The target is acylphosphatase: MDKKKRVHLIINGMVQGVCFRMETQRTAKSEGVFGWVRNLSNGDVEALLEGDEDAVNAVIQWCHQGPSFSRVDEVIIEDQEYQGEFQDFKITY

The starting antibody Fv, with heavy (H:) and light (L:) chains each numbered sequentially and target residues left unprefixed: VH: EVQLVQSGAEVKKPGESLKISCKGSGYSFDYHWIAWVRQMPGKGLEWMGMILPLVNVIRYSPSFQGQVTISADKSITTAYLQWSSLKASDTAMYYCARVDQDRGGTMLYWGQGTLVTVSS VL: DIVMTQTPLSSPVTLGQPASISCRSSQSLLHRNGETKLSWLQQRPGQPPRLLIYKVSNRLSGVPDRFSGSGAGTDFTLKISRVEAEDVGVYYCMQKLGRTYTFGGGTKVEIK

Modelled complex:
């Protein structure tokens, strides 16, 4: 049985208006990771990722790269207690 | 307490390989970037690159891309800086530092430095 | 890369007198998230660098209040209100606006 993981992310840089949220959702779904992603008013992207540890780490790794037209300056990672809260990965507002 | 302890001084010849280390303790090693900073004799500070051990993401300064390799071993909480073929111009003090993202990406904790001397 | 230019290169100062160090960046250091990504480091003789000030003006805990940082955009200043013997060393500004760091060339503070 794989270890479970939950992380909260703040992604800053040139990360809005570059399909960041849609590509995060696509990547999370392909890895079997649940949670959500949204834009913040300060220009950052915020995400919550929950799932198997290796899958969550793969999405975190991708977030450091981001979409082609993005520039990811920092990804701030906060580890959280796994809840089993989600059944999909959604873009929220 | 957070500590970064670097490997000892090195005296090498041009063309030799070298791997120096930076062992972190007193914090969650995987979750923090470790940066490498060069200081040539009598000169200022130069950022070489950094690694996030959690996901093995590595960023290099353009000046050092392809010149060095940065790596980490999470199981022993150690980051590495290595050269495949040293040059005399690699003679310098090398520092590792832990990045503090809560303070805007500053370098709060520093290793003691590793002096590398490359001469024929 | 963002170029960081420090002046003066050397600042000989009488004990108890003020010192002022200037740092100019080749572009604004204001990040789109509202933070200005400028820091000051001190390197005493024979020691590793030490963080003094982050985000322009925030003094790290344990740094004496005689150190202050100010500035905005591309122009920044570190001031030492009354230089003490322990303040001898080289001071560097540092930026981290994007994905890379660059340092100023350093300013040596010494007692005359």
């Amino acid at each position: 049985m794989d270890k479970k993981k939950r992380v909260h992310l703040i992604i800053n840089g040139m990360v809005q208006g570059v399909c960041f949220r849609m590509e995060t959702q696509r990547t999370a779904k392909s890895e079997g990771v649940f949670g959500w992603v949204r834009n913040l008013s300060n220009g950052d992207v915020e995400a919550l990722l929950e799932g198997d540890e290796d899958a969550v780490n793969a999405v975190i790794q991708w977030c450091h790269q981001g979409p082609s037209f993005s520039r990811v300056d920092e990804v701030i990672i906060e580890d959280q207690e796994y809840q089993g809260e989600f059944q999909d990965f959604k873009i929220t507002y | 307490e957070v500590q970064l302890v670097q490997s000892g001084a090195e005296v090498k010849k041009p063309g030799e390989s070298l791997k120096i280390s930076c062992k972190g303790s007193g914090y969650s090693f995987d979750y923090h970037w470790i940066a490498w900073v060069r200081q040539m004799p009598g000169k200022g500070l130069e950022w070489m690159g950094m690694i996030l051990p959690l996901v093995n993401v590595i960023r290099y300064s353009p000046s050092f891309q392809g010149q060095v390799t940065i790596s980490a071993d999470k199981s022993i909480t150690t980051a590495y800086l290595q050269w495949s073929s040293l040059k005399a111009s690699d003679t310098a003090m090398y520092y590792c530092a832990r990045v503090d993202q809560d303070r805007g990406g500053t370098m709060l904790y520093w290793g003691q430095g590793t002096l590398v001397t490359v001469s024929s | 890369d963002i170029v960081m230019t420090q002046t003066p290169l050397s600042s000989p100062v009488t004990l108890g007198q003020p010192a002022s160090i200037s740092c100019r960046s080749s572009q604004s250091l204001l990040h789109r998230n509202g933070e200005t990504k400028l820091s000051w480091l001190q390197q005493r003789p024979g020691q590793p660098p030490r963080l003094l000030i982050y985000k322009v003006s925030n003094r790290l805990s344990g740094v004496p209040d005689r150190f202050s940082g100010s500035g905005a955009g591309t122009d920044f200043t570190l001031k030492i209100s009354r230089v003490e013997a322990e303040d001898v060393g080289v001071y560097y500004c540092m930026q981290k606006l994007g994905r890379t760091y660059t340092f100023g060339g350093g300013t040596k503070v010494e007692i005359k």

All structures and outcomes here are computed, so each verdict reflects a predicted interface rather than an experiment.

## Position H:33

The first mutant, with asparagine in place of H:Trp33, is predicted to be severely damaging. The tryptophan rests against His64 on a target helix, and without it the antibody has no reliable pose. A small amide probably cannot supply the broad surface of the indole. The starting sequence remains the working design.

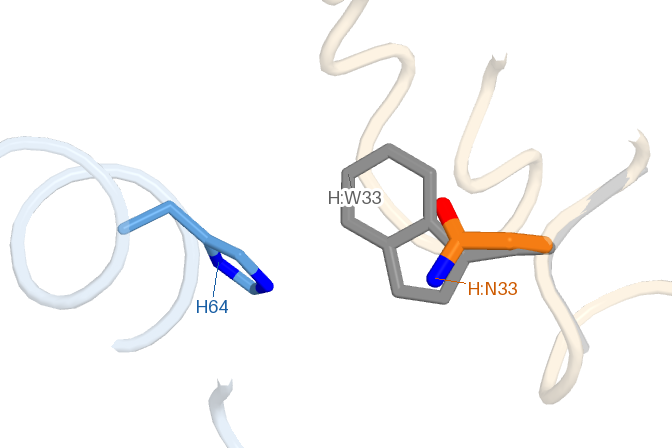
Asparagine (orange) in place of H:Trp33 (gray), overlaid on the earlier pose beside target His64 (blue). Each close-up shows one of several predicted models, with close polar atoms joined by dashes; a bond that most other predictions lack is treated as absent in the text.

## Position L:31

Methionine in place of L:His31 is also predicted to be highly damaging. The histidine lies against Asn12 and hydrogen-bonds to Asp73, whereas the mutant cannot be placed with confidence. Methionine has comparable bulk but no side-chain donor, suggesting that filling the space is insufficient.

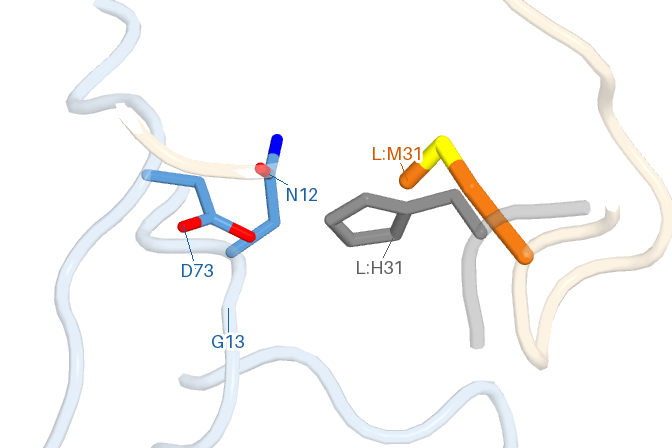
Methionine in place of L:His31, superimposed on the earlier pose with Asn12, Gly13 and Asp73.

## Positions L:31 and L:97

Combining aspartate in place of L:His31 with lysine in place of L:Leu97 is predicted to do severe damage. No convincing pose emerges. Aspartate would put a negative charge beside Asp73, the histidine's former partner, so repulsion is plausible. L:Leu97 only grazes Asp73, though its replacement may contribute.

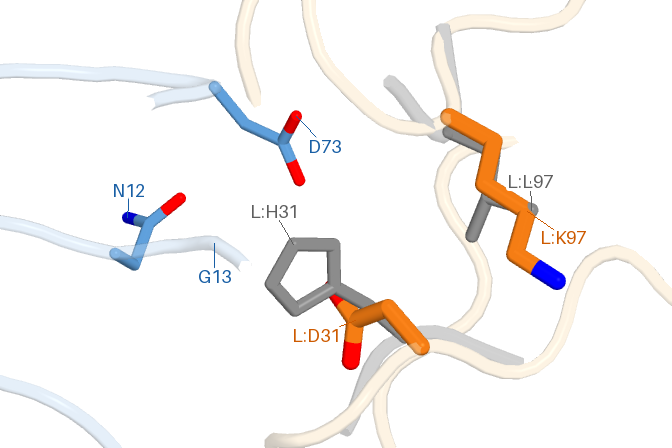
Aspartate in place of L:His31 and lysine in place of L:Leu97, laid onto the earlier pose near Asn12, Gly13 and Asp73.

## Positions H:102 and L:32

Phenylalanine in place of H:Asp102, together with alanine in place of L:Arg32, is predicted to be advantageous. The aspartate has no stable partner, while the new ring settles against Ile76 on a target strand. The arginine brushes Gly13, Met14 and Asn42, and alanine keeps just the faint Asn42 contact. Covering the hydrophobic isoleucine could explain the gain, but the replacements are not tested separately. Both enter the working design.

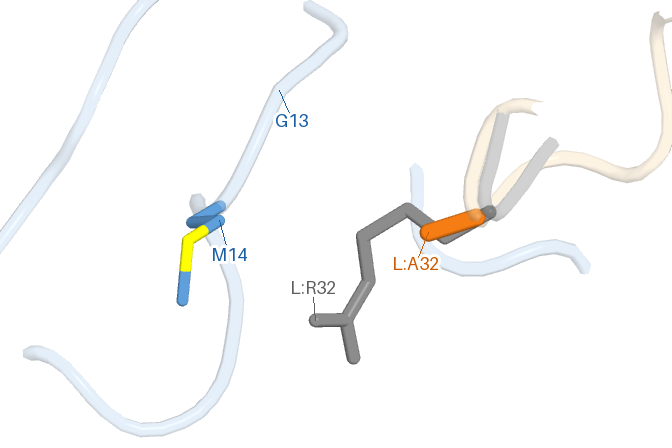
Alanine in place of L:Arg32, with Gly13 and Met14.

## Positions H:54 and H:101

With tyrosine in place of H:Leu54 and leucine in place of H:Gln101, the predicted effect is strongly damaging. In the working design, H:Leu54 contacts Ile77, while H:Gln101 leans on Ile76 and hydrogen-bonds to the Val75 backbone. The mutant has no dependable pose. Crowding by the tyrosine, loss of the glutamine's polar group, or both could be responsible.

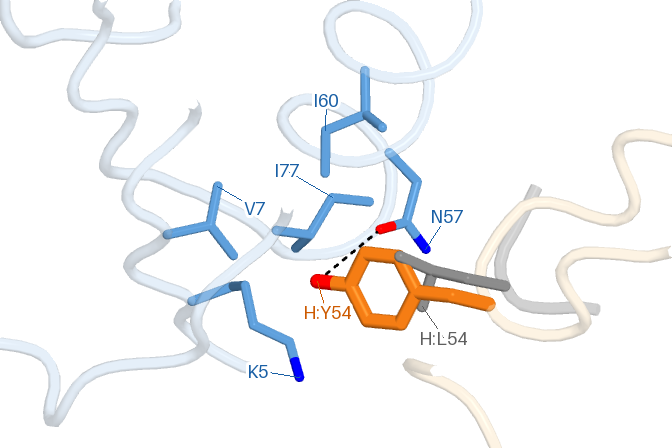
Tyrosine in place of H:Leu54, among Lys5, Val7, Asn57, Ile60 and Ile77.

## Position H:105

Serine in place of H:Gly105 is predicted to be advantageous. Glycine scarcely reaches Glu74, but serine hydrogen-bonds to it, and a bond also appears between L:Asn33 and Asp44. A hydroxyl seems well suited here, offering the carboxylate a donor with little added bulk. This single replacement is carried forward.

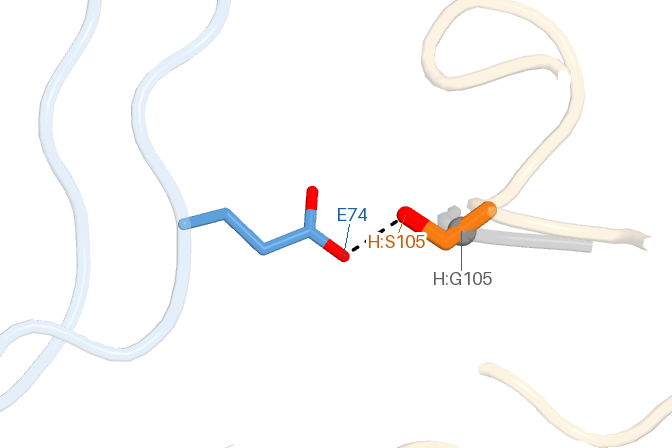
Serine in place of H:Gly105, beside Glu74.

## Positions H:54 and L:33

Severe damage is predicted for tyrosine in place of H:Leu54 paired with leucine in place of L:Asn33. The pose shifts. H:Leu54 skims Lys5, Asn57, Ile60 and Ile77, whereas the tyrosine sits against Ala58 and Gln61. Position L:33 trades its Asn42 contact and Asp44 bond for Ile10, and H:Tyr31 loses its interactions with Lys5, Ile77 and Asp79. New contacts along the helix apparently do not compensate.

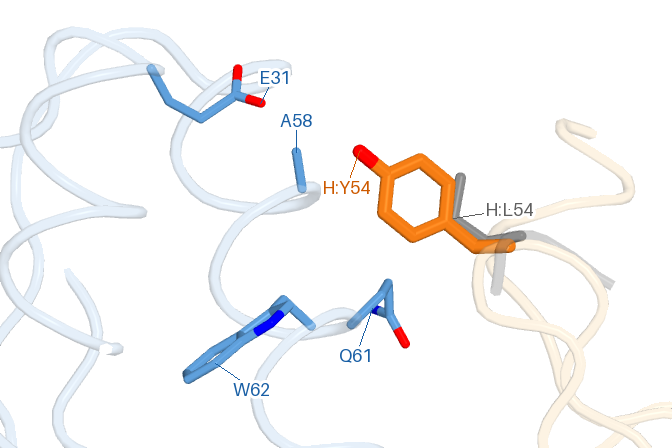
Tyrosine in place of H:Leu54 near Glu31, Ala58, Gln61 and Trp62, with the old binder laid onto the new pose.

## Positions H:55 and H:105

Leucine in place of H:Val55 plus tyrosine in place of H:Ser105 is predicted to be very damaging. Leucine still meets Asn57, Ile60 and Gln61, but the valine's backbone bond to Gln61 is gone. Tyrosine spreads across Glu74, Val75 and Ile76, bonding to the Val75 backbone instead of Glu74, while H:Gln101 moves its bond from Val75 to Ile77. H:Trp33 leaves His64 and H:Tyr31 loses its Asp79 bond, so the added bulk may unseat neighbouring loops.

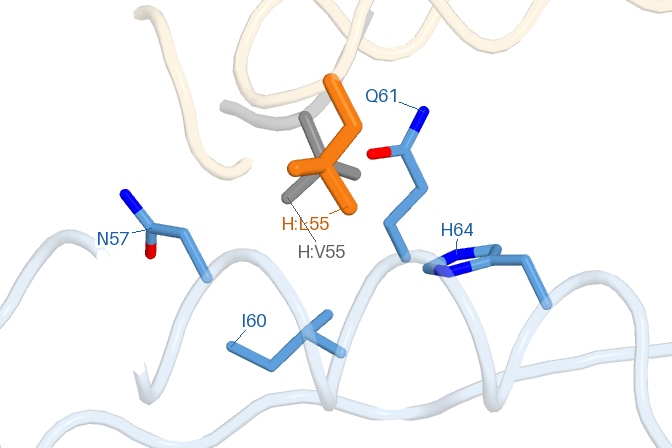
Leucine in place of H:Val55, with Asn57, Ile60, Gln61 and His64.

## Positions L:31 and L:98

Aspartate in place of L:His31, now with tyrosine in place of L:Gly98, is predicted to be severely damaging. The mutant lacks the histidine that engages Asn12 and Asp73, and its placement is uncertain. The glycine lies at the edge of Asp73, where a ring might not fit, but losing the histidine could suffice.

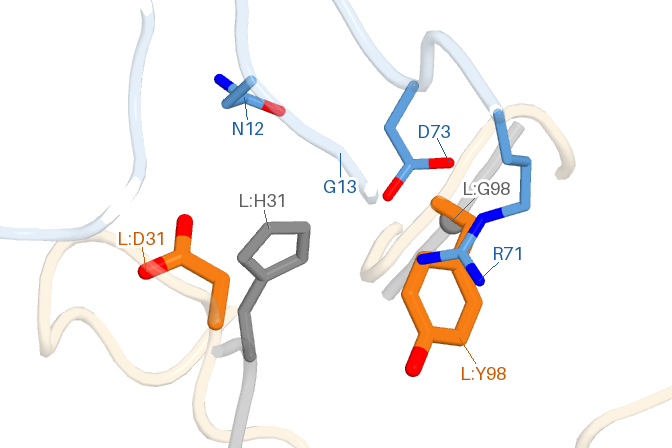
Aspartate in place of L:His31 and tyrosine in place of L:Gly98, overlaid on the earlier pose with Asn12, Gly13, Arg71 and Asp73.

## Positions H:55 and H:59

This mutant carries tyrosine in place of H:Val55 and asparagine in place of H:Arg59, and the predicted damage is large. Tyrosine keeps contact with Gln61 and bonds to His64, but gives up Asn57, Ile60 and the backbone bond. H:Trp33 and H:Val57 both lose His64, perhaps displaced by the new ring. Asparagine finds no steady partner and is probably too short to reproduce the arginine's bonds to the Val72 and Asp73 backbone.

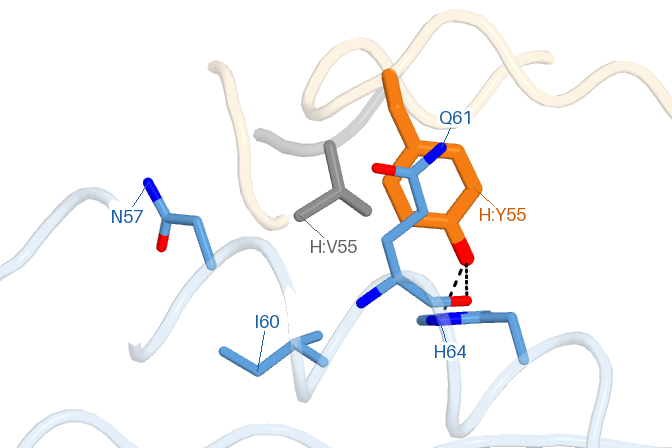
Tyrosine in place of H:Val55, alongside Asn57, Ile60, Gln61 and His64.

## Positions H:55 and L:99

Pairing leucine in place of H:Val55 with threonine in place of L:Arg99 is predicted to be highly damaging. Threonine touches Asp73 but lacks the arginine's bond to the Val72 backbone, and the salt bridge between L:Lys96 and Glu74 disappears. As in the other H:Leu55 mutant, the Gln61 backbone bond, the H:Tyr31 bond to Asp79 and the H:Trp33 contact with His64 are lost. That recurrence casts suspicion on leucine without isolating it.

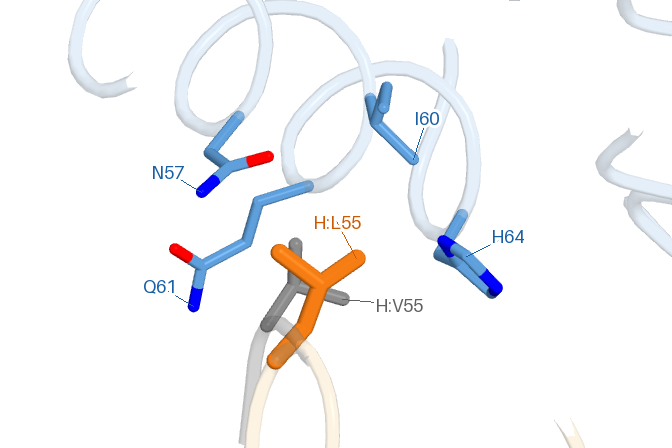
Leucine in place of H:Val55, shown near Asn57, Ile60, Gln61 and His64.

## Positions L:31 and L:98 revisited

For aspartate in place of L:His31 with arginine in place of L:Gly98, the prediction is again severe damage. A positive charge where glycine grazes Asp73 might seem complementary, yet no reliable pose results. Every mutant lacking L:His31 fares this way, so little can be concluded about the arginine itself.

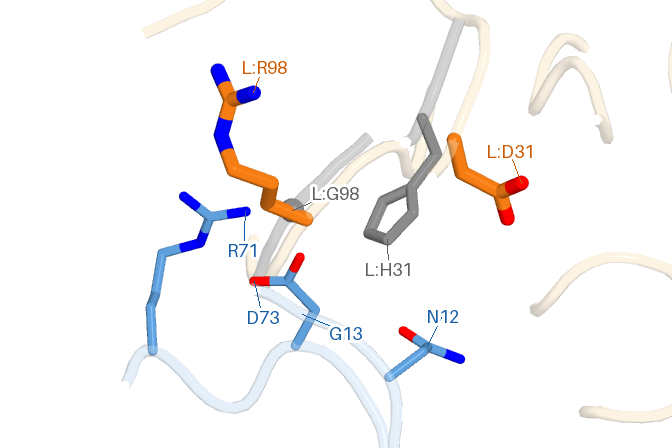
Aspartate in place of L:His31 and arginine in place of L:Gly98, superimposed on the earlier pose with Asn12, Gly13, Arg71 and Asp73.

## Positions L:32 and L:99

Arginine in place of L:Ala32 and glutamine in place of L:Arg99 are together predicted to be advantageous. Where alanine only brushes Asn42, the restored arginine lies against Met14. Glutamine preserves the Val72 backbone bond, and H:Arg59 exchanges its backbone partner Asp73 for His64. The gain could come from the Met14 contact or from removing a positive charge near Arg71. The working design takes both replacements.

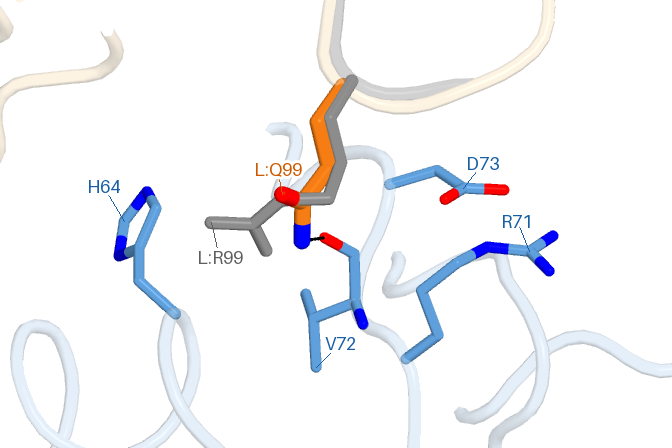
Glutamine in place of L:Arg99, with His64, Arg71, Val72 and Asp73.

## Position L:33

Serine in place of L:Asn33 is predicted to be tolerated, with essentially no change. Asparagine nestles against Asn42 and Asp44 and bonds to the latter, while serine only skims these and Asn12. Either that bond is dispensable or a new one between H:Gln101 and Glu74 offsets its loss. The working design keeps asparagine.

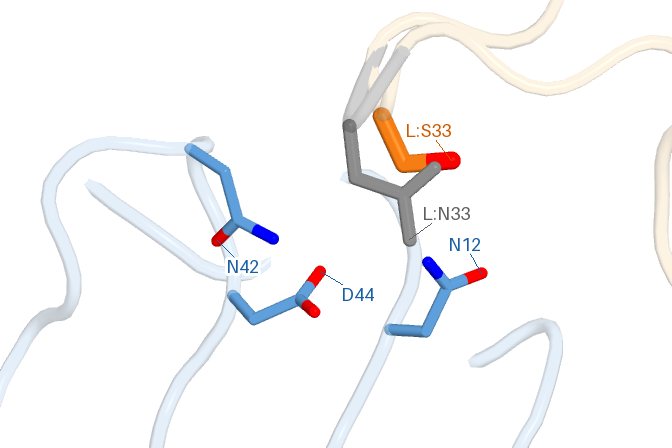
Serine in place of L:Asn33, near Asn12, Asn42 and Asp44.

## Positions H:101 and L:32

Tyrosine in place of H:Gln101 with phenylalanine in place of L:Arg32 is predicted to be damaging, though less so than the earlier setbacks. Tyrosine retains the Val75 backbone bond and Ile76 contact, and phenylalanine covers Gly13 as well as Met14. These local contacts do not explain the decline. L:Asn33 loses Asp44, but the preceding mutant tolerates losing that bond.

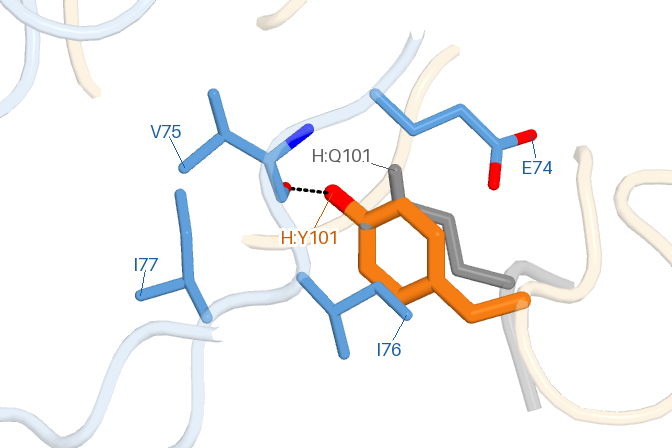
Tyrosine in place of H:Gln101, along Glu74, Val75, Ile76 and Ile77.

## Positions H:59 and L:99

Tyrosine in place of H:Arg59 and phenylalanine in place of L:Gln99 are predicted to be tolerated, a neutral result. The old side chains' bonds to the His64 and Val72 backbone vanish, leaving tyrosine just reaching His64 and phenylalanine resting on Asp73. Compensation may come from H:Gln101, which gains bonds to Glu74 and the Ile77 backbone, and H:Phe102, which reaches Glu78. Neither replacement is kept.

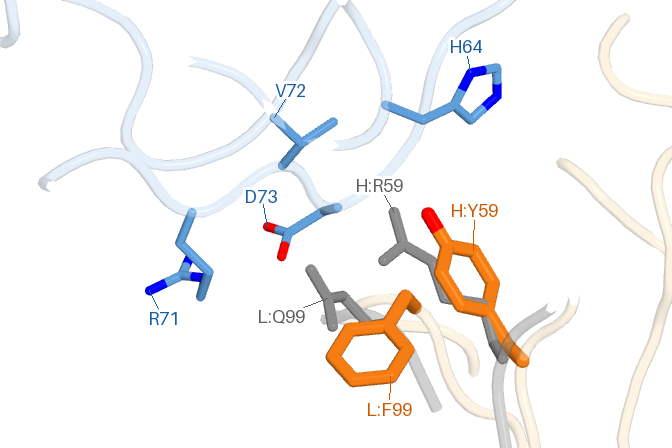
Phenylalanine in place of L:Gln99 and tyrosine in place of H:Arg59, with His64, Arg71, Val72 and Asp73.

## What the predictions favor

The best design overall is: VH: EVQLVQSGAEVKKPGESLKISCKGSGYSFDYHWIAWVRQMPGKGLEWMGMILPLVNVIRYSPSFQGQVTISADKSITTAYLQWSSLKASDTAMYYCARVDQFRGSTMLYWGQGTLVTVSS VL: DIVMTQTPLSSPVTLGQPASISCRSSQSLLHRNGETKLSWLQQRPGQPPRLLIYKVSNRLSGVPDRFSGSGAGTDFTLKISRVEAEDVGVYYCMQKLGQTYTFGGGTKVEIK

It differs from the start by H:Phe102, H:Ser105 and L:Gln99, with L:Arg32 restored. Its interface is confidently modelled and predicted to be far better than the starting one.

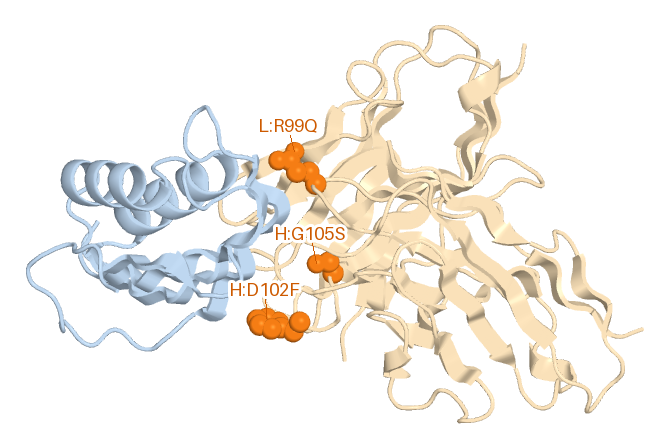
The final complex, with the target pale blue, the binder pale orange and side chains that differ from the start as orange spheres.

The predictions favor hydrogen-bond donors and positive charges facing the acidic strand residues Asp73 and Glu74. Single replacements support histidine at L:31 and serine at H:105, while L:Lys37 and L:Lys96 form salt bridges with Glu74. Along the same strand, the best design uses glutamines at L:99 and H:101 to engage the backbone and an aromatic ring at H:102 to cover Ile76, although that evidence comes from paired replacements.

On the helix, the preference is for closely fitted hydrophobic side chains: tryptophan at H:33 and valine at H:57 against His64, and a compact valine at H:55 against Asn57, Ile60 and Gln61. Nearby, H:Tyr31 holds Lys5, Ile77 and Asp79. There is some latitude at L:33, and at H:59 and L:99 when changed together.

The predictions argue against giving up H:Trp33 or L:His31 and, less directly, against an acid facing Asp73 or larger side chains at H:54 and H:55. Extra local contact tends to be a poor trade when it disturbs the rest of the interface.